# Designing a minibinder against ribosomal protein uS17

The target is uS17, a protein of the small ribosomal subunit; the sequence used may be only one domain of it. The site is an acidic patch of loop and strand with exposed valines beside it.

Target sequence: MAIGLDVPQPPEPDDPEAYDYEKCPFYGSLSVRGQTLEGTVVSTDMAKTVIVEREYDVFVPKYDRYMKRRSRIPAHVPGVLDDVAVGDEVTIAETRPLSKTKSHVVVEIIGGDE

Starting design, a 78-residue helical minibinder: PLDRLREIRRLVFEFIRNQSAEVYERVKERIVRLLREIPEEDYEDIERIIADEVLRRYGERGRRIAIRFVRRMIRAAQ

Backbone model:
Amino acid sequence: MAIGLDVPQPPEPDDPEAYDYEKCPFYGSLSVRGQTLEGTVVSTDMAKTVIVEREYDVFVPKYDRYMKRRSRIPAHVPGVLDDVAVGDEVTIAETRPLSKTKSHVVVEIIGGDE
Amino acid sequence: PLDRLREIRRLVFEFIRNQSAEVYERVKERIVRLLREIPEEDYEDIERIIADEVLRRYGERGRRIAIRFVRRMIRAAQ
């Protein structure tokens, strides 16, 4: 239980003097909202950013049925979770805008504390 | 048995070096196929062996990535 969410607290940063506390919800000042999303990391090409993909159902009135859609959400990676990789399932939480397209932060790598 | 372990190891290193979606999906398909030919009682040893080898080359961060990746492959094989 950490940061008001049902997520484990990651270990303290290896290099506290170089750590970006401003963009860390665990050891710094970044606030997160209580609603979270789960998804799969599909890209780690950007520095300190992952692209998280979610699949969901959308009702399509023209065909009177639900159809599957996918969305991709960029999320910031705090330094204490910097081992996130493609294929990982993650929990992300909404934050203040961190860039033009990034307003989420990774708060858990699911299965990562084993 | 040693040939399958060696191929799984090679594929894990390939993923760690290049984490594109294309590489991930191709490596996953091949590793899962190989794991299904291996007794499930050996999976923990395979995970440990590969994690130790990744640690030597890519450090602790690489080891953590490898452990999660191999465990996901094992779950997919079962």

All structures are computed, and every effect on binding is judged by how a model rates the interface, not by measurement.

At the start, binder F15, Q19 and Y24 gather around target V86, while helix 4 faces target D82, D83, D88 and E114. Each trial modifies the running best, and its replacements are kept only if it ranks higher.

## The V86 patch and the acidic edge

Trial 1 makes Q19→P, V32→L and E47→L. Binder Q19, in a loop, rests against target A85 and V86 and hydrogen-bonds to the V86 backbone; the other two make no steady target contact. The variant ranks far lower, with no reliable binding mode. Proline cannot donate that hydrogen bond, though the other replacements may contribute.

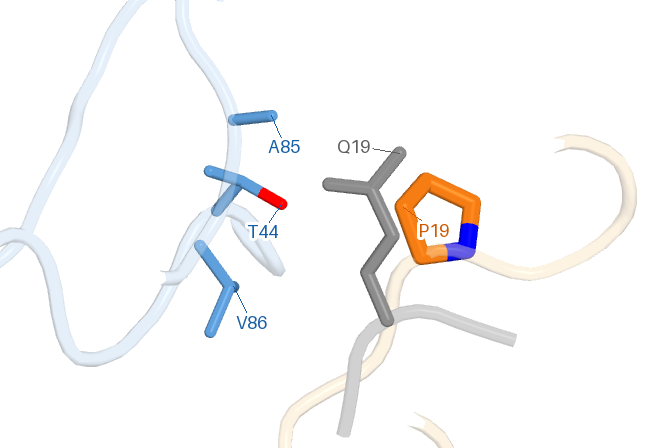
Q19→P near target T44, A85 and V86, with the old side chain gray, the new one orange and target residues blue. Only one of the repeated predictions is pictured each time, with dashes for its possible hydrogen bonds; the text counts only contacts that most of the models share.

Trial 2 pairs R61→K with I67→L on helix 4. R61 hydrogen-bonds to the target D82 backbone and leans on D83, while I67 has no regular partner. This design ranks higher and becomes the running best. K61 keeps those contacts and also lies against D82, although binder Q19 loses its hold on V86. Lysine may fit this acidic corner more closely, but its effect is not separated from that of L67.

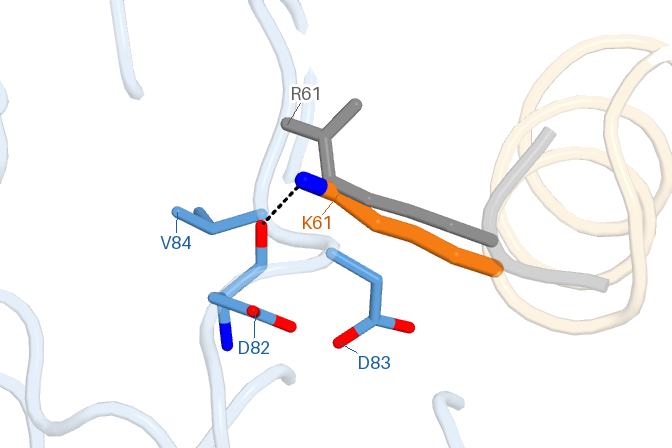
R61→K beside target D82, D83 and V84.

Trial 3 combines Y24→N and R71→H. The Y24 ring, on helix 2, covers target V86 and G87, and R71 contacts E114 and hydrogen-bonds to its backbone. The result ranks much lower, and the model cannot place it with confidence. Asparagine offers less nonpolar surface, and histidine less reach and charge, so either could be responsible.

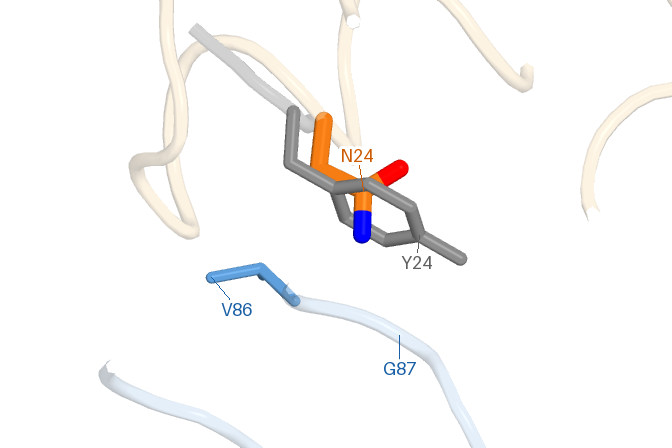
Y24→N next to target V86 and G87.

Trial 4 brings F15→D, I65→V and R72→Q. F15, on helix 1, sits against target V86, and I65 against D83 and A85. R72 forms a salt bridge with D88 and a hydrogen bond to the G87 backbone. The ranking drops far lower, with no dependable complex. Putting an acid beside a valine while removing a positive charge near D88 probably suits neither part of the site.

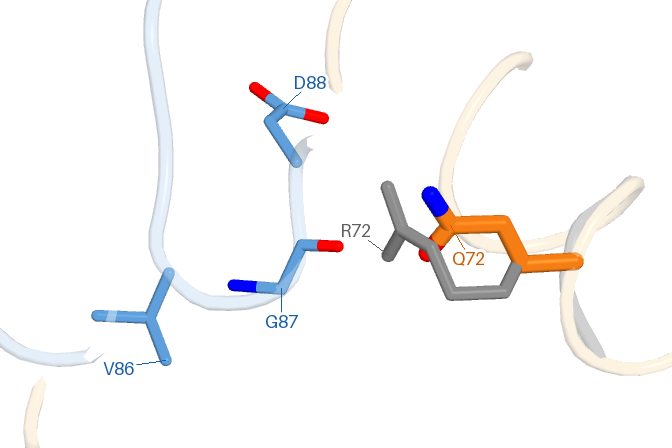
R72→Q overlaid on the earlier design's pose, with target V86, G87 and D88.

Trial 5 changes only Q19→L. In the running best, this glutamine just grazes target T44, V84, A85 and V86. The leucine version ranks far lower and has no well-defined placement. Such light contacts do not explain the loss; perhaps glutamine supports the binder loop or suits the exposed target backbone nearby.

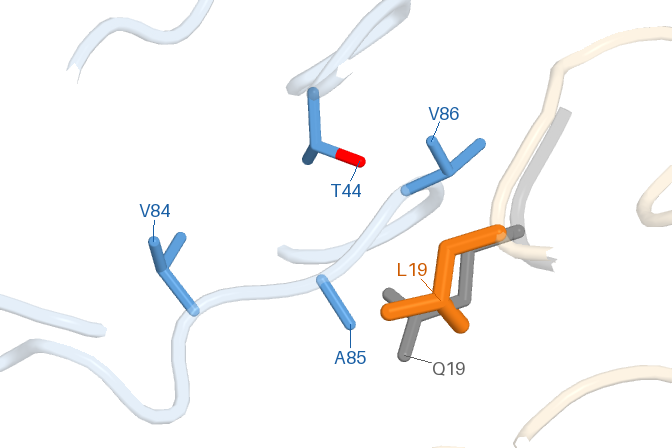
Q19→L overlaid on the earlier pose, near target T44, V84, A85 and V86.

Trial 6 makes Q19→D, Y24→L and R68→Q. Q19 skims the V86 region, and Y24 covers V86 and G87. R68 forms salt bridges with target D83 and D88, hydrogen-bonds to the D83 backbone and touches I109. Together they rank far lower, leaving the binding mode uncertain. Neutral glutamine cannot form those salt bridges, a plausible cause among several.

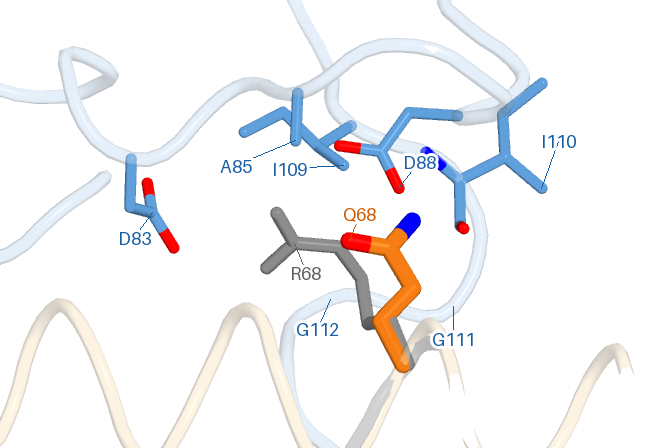
R68→Q overlaid on the earlier pose, with target D83, D88 and I109 among the surrounding residues.

Trial 7 tries F15→Q with Q19→P, replacing the ring against target V86 and the glutamine that brushes it. This pair ranks lower. Q15 makes only slight contact with V86, and P19 with T44 and V86, so reduced cover of the valine may be the cost. The complex is still modelled here, which suggests proline alone did not account for trial 1.

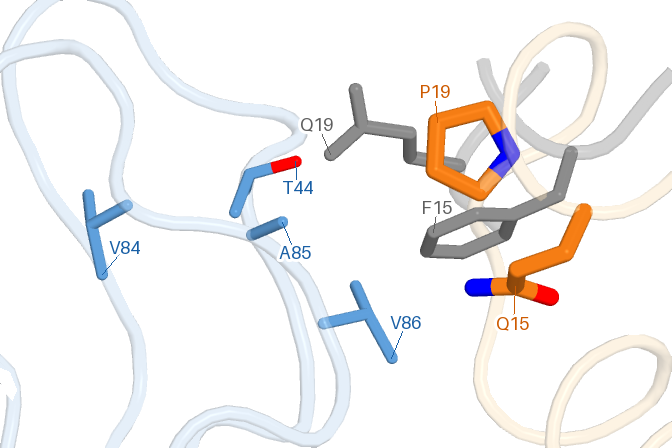
Q19→P and F15→Q near target T44, V84, A85 and V86.

## Helix 4 and the binder's outer positions

Trial 8 makes R64→H, R68→V and R72→K. These arginines form salt bridges with target D83, with both D83 and D88, and with D88, respectively. The variant ranks far lower, and no convincing complex emerges. Only the lysine remains reliably positive, so weaker charge pairing is a likely reason.

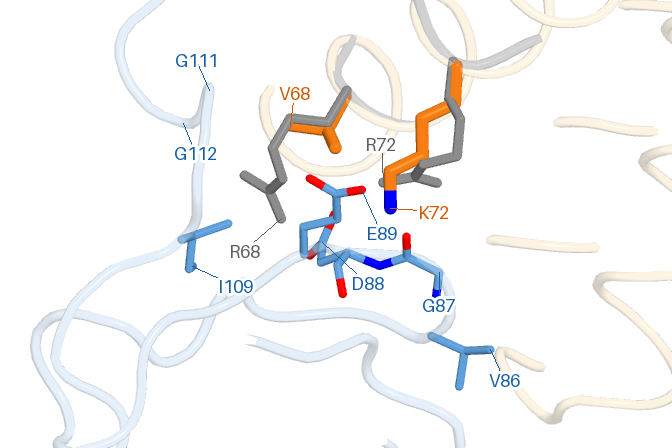
R68→V and R72→K overlaid on the earlier pose, near target G87, D88, E89 and I109.

In trial 9, R64→Y and R68→K replace the two arginines paired with target D83. It ranks much lower, without a trustworthy placement. Tyrosine removes a charge, and lysine may not span two aspartates as arginine's broad guanidinium group can. The two effects cannot be separated.

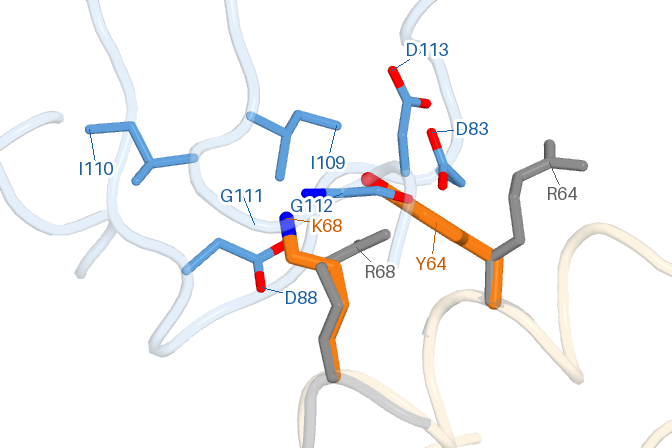
R68→K and R64→Y overlaid on the earlier pose, near target D83, D88 and I109.

Trial 10 is E44→Y, at a helix 3 position with no steady target contact. It ranks about the same and is not kept. Tyrosine finds no partner either, consistent with a position outside the interface, though binder R71 loses some contact with target E114.

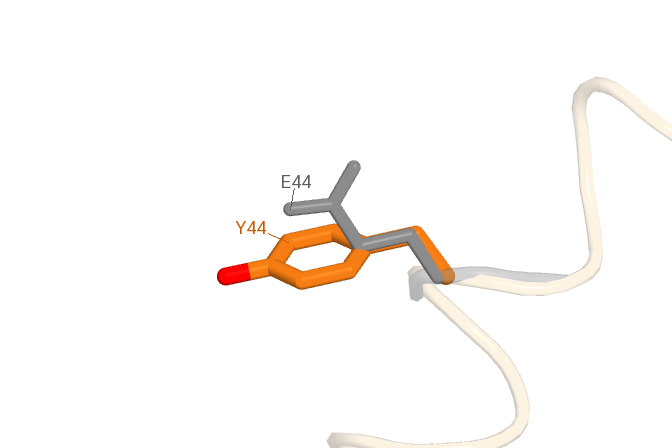
E44→Y, with no target residue close enough to draw.

Trial 11 tests I65→G, where isoleucine nestles against target D83 and A85. The design ranks far lower and cannot be positioned confidently. Glycine removes the whole side chain and tends to destabilize helices, so both the local fit and helix 4 may suffer.

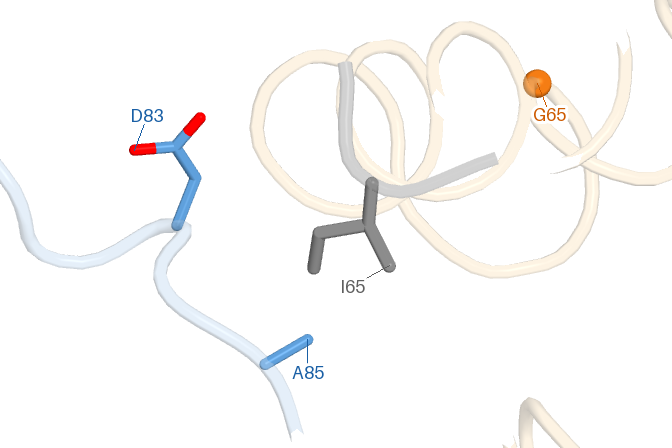
I65→G overlaid on the earlier pose, beside target D83 and A85.

Trial 12 combines K61→R, R64→Q and R72→K. K61 lies along target D82 and D83, while R64 and R72 pair with D83 and D88. The combination ranks lower, and its binding mode is uncertain. Losing the charge at 64 may matter, but that replacement is not isolated.

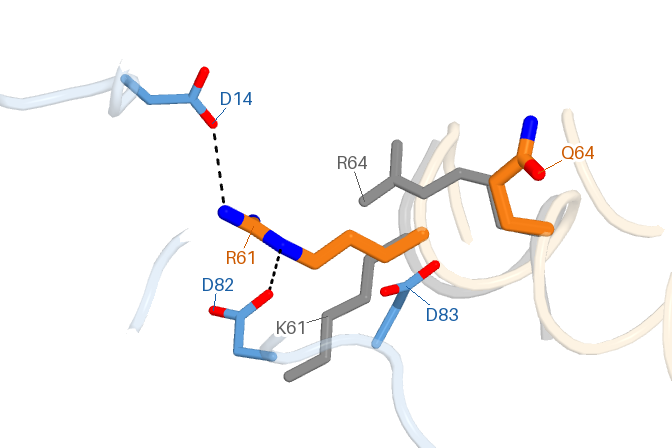
K61→R and R64→Q near target D14, D82 and D83.

Trial 13 makes R72→E, replacing the arginine that engages target D88 and the G87 backbone. It ranks far lower, with no settled complex. Glutamate probably turns attraction to D88 into repulsion.

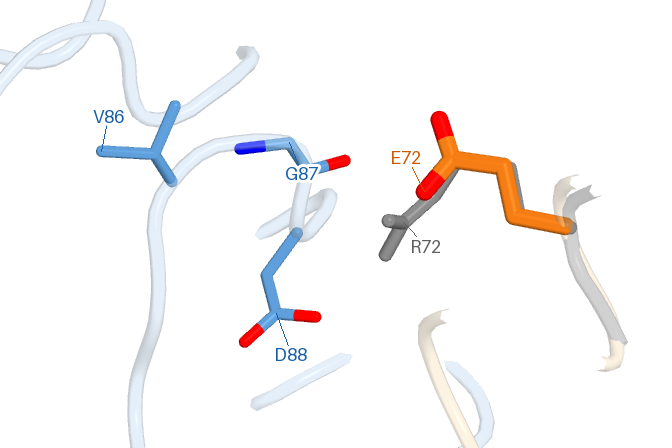
R72→E overlaid on the earlier pose, with target V86, G87 and D88.

## Around target V42, V86 and D82

Trial 14 introduces A21→W on helix 2, where alanine only just reaches target V42 and V86. It ranks far higher and becomes the running best. Tryptophan lies across T40, V42 and V86, and binder Q19 regains its contact and backbone hydrogen bond with V86, although R68 sits less closely against D88. The broad indole ring likely buries nonpolar surface that alanine left exposed.

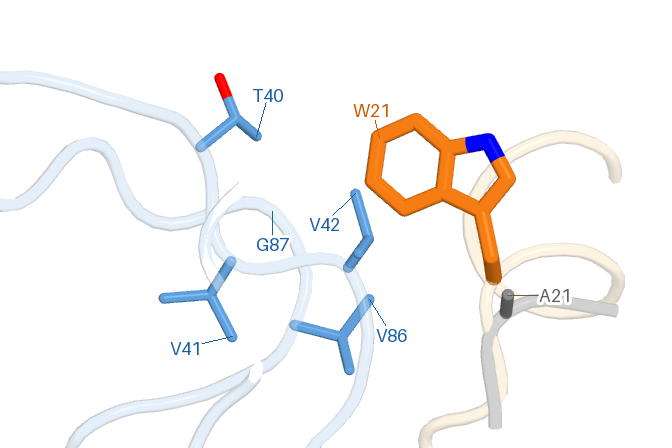
A21→W beside target T40, V41, V42, V86 and G87.

Trial 15 makes Q19→T, K61→R and L67→K. Q19 now holds target A85 and V86, K61 contacts D82 and D83, and L67 brushes E114. The ranking is far lower. T19 only skims T44 and V86, R61 keeps its hydrogen bond but lies against D83 alone, and K67 gains contact with E114. Threonine may be too short to reach the V86 backbone, though the other replacements could share the cost.

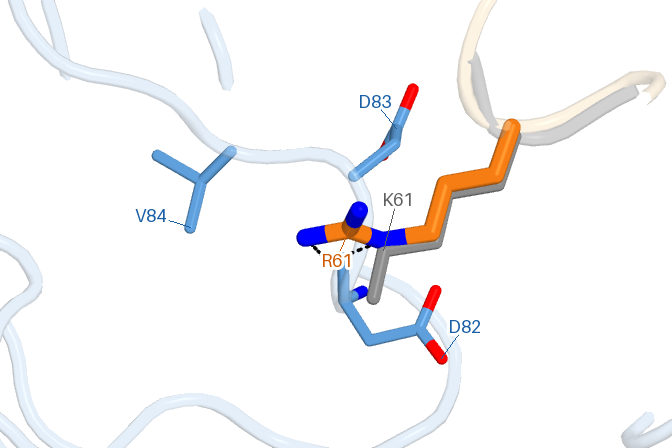
K61→R beside target D82, D83 and V84.

Trial 16 combines F13→L, F15→Y and E44→Y. Of these, only F15 steadily contacts the target, at V86. The design ranks higher, and all three are kept. Y15 trades nonpolar contact for a hydrogen bond to the V86 backbone, while L13 and Y44 make no steady contact. Binder R68 settles back against D88 and loses contact with G112. The new hydroxyl is a plausible contributor, since E44→Y alone changed little earlier, but F13→L cannot be excluded.

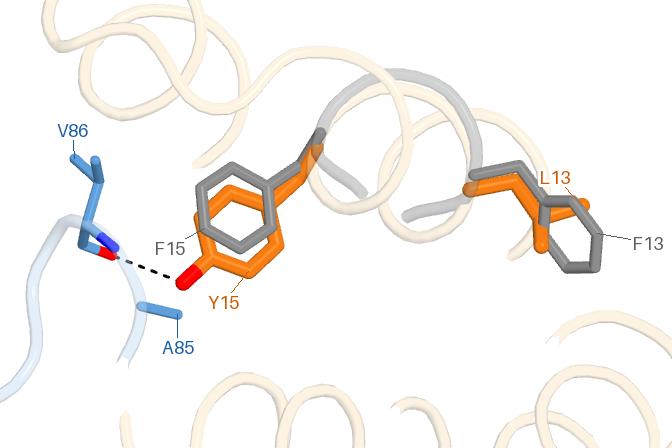
F15→Y and F13→L, with target A85 and V86.

## What this target wants from a binder

The best design overall comes from trial 16 and carries F13→L, F15→Y, A21→W, E44→Y, R61→K and I67→L. It ranks far higher than the start, with a confidently predicted interface.

Final sequence: PLDRLREIRRLVLEYIRNQSWEVYERVKERIVRLLREIPEEDYYDIERIIADEVLRRYGEKGRRIALRFVRRMIRAAQ

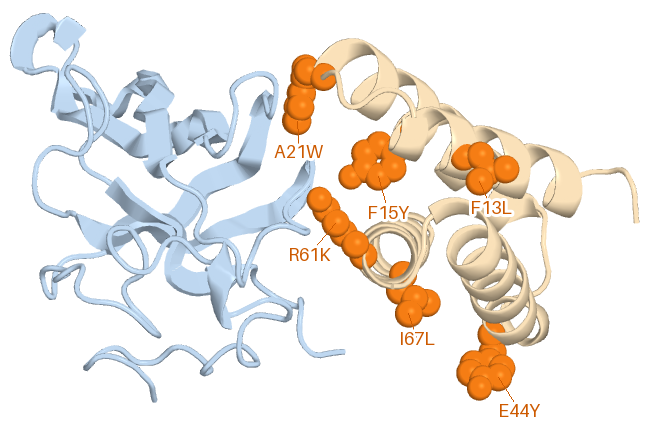
The final complex, with the target pale blue, the binder pale orange and side chains that differ from the start as orange spheres.

The predictions favor aromatic cover around target V86. Binder W21, spanning T40, V42 and V86, is the clearest single gain, with Y24 over V86 and G87 beside it. Y15 and Q19 supply hydrogen bonds to the V86 backbone.

On helix 4, they favor long, positive side chains: K61 at target D82 and D83, R64 at D83, R68 between D83 and D88, and R72 at D88. I65 provides nonpolar bulk against D83 and A85, and R71 reaches the E114 backbone.

The clearest things to avoid, each tested alone, are leucine at binder position 19, glycine at 65 and glutamate at 72. Replacing Y24, R64, R68 or R71 also goes with lower rankings, but only in combinations, so their individual importance is less certain.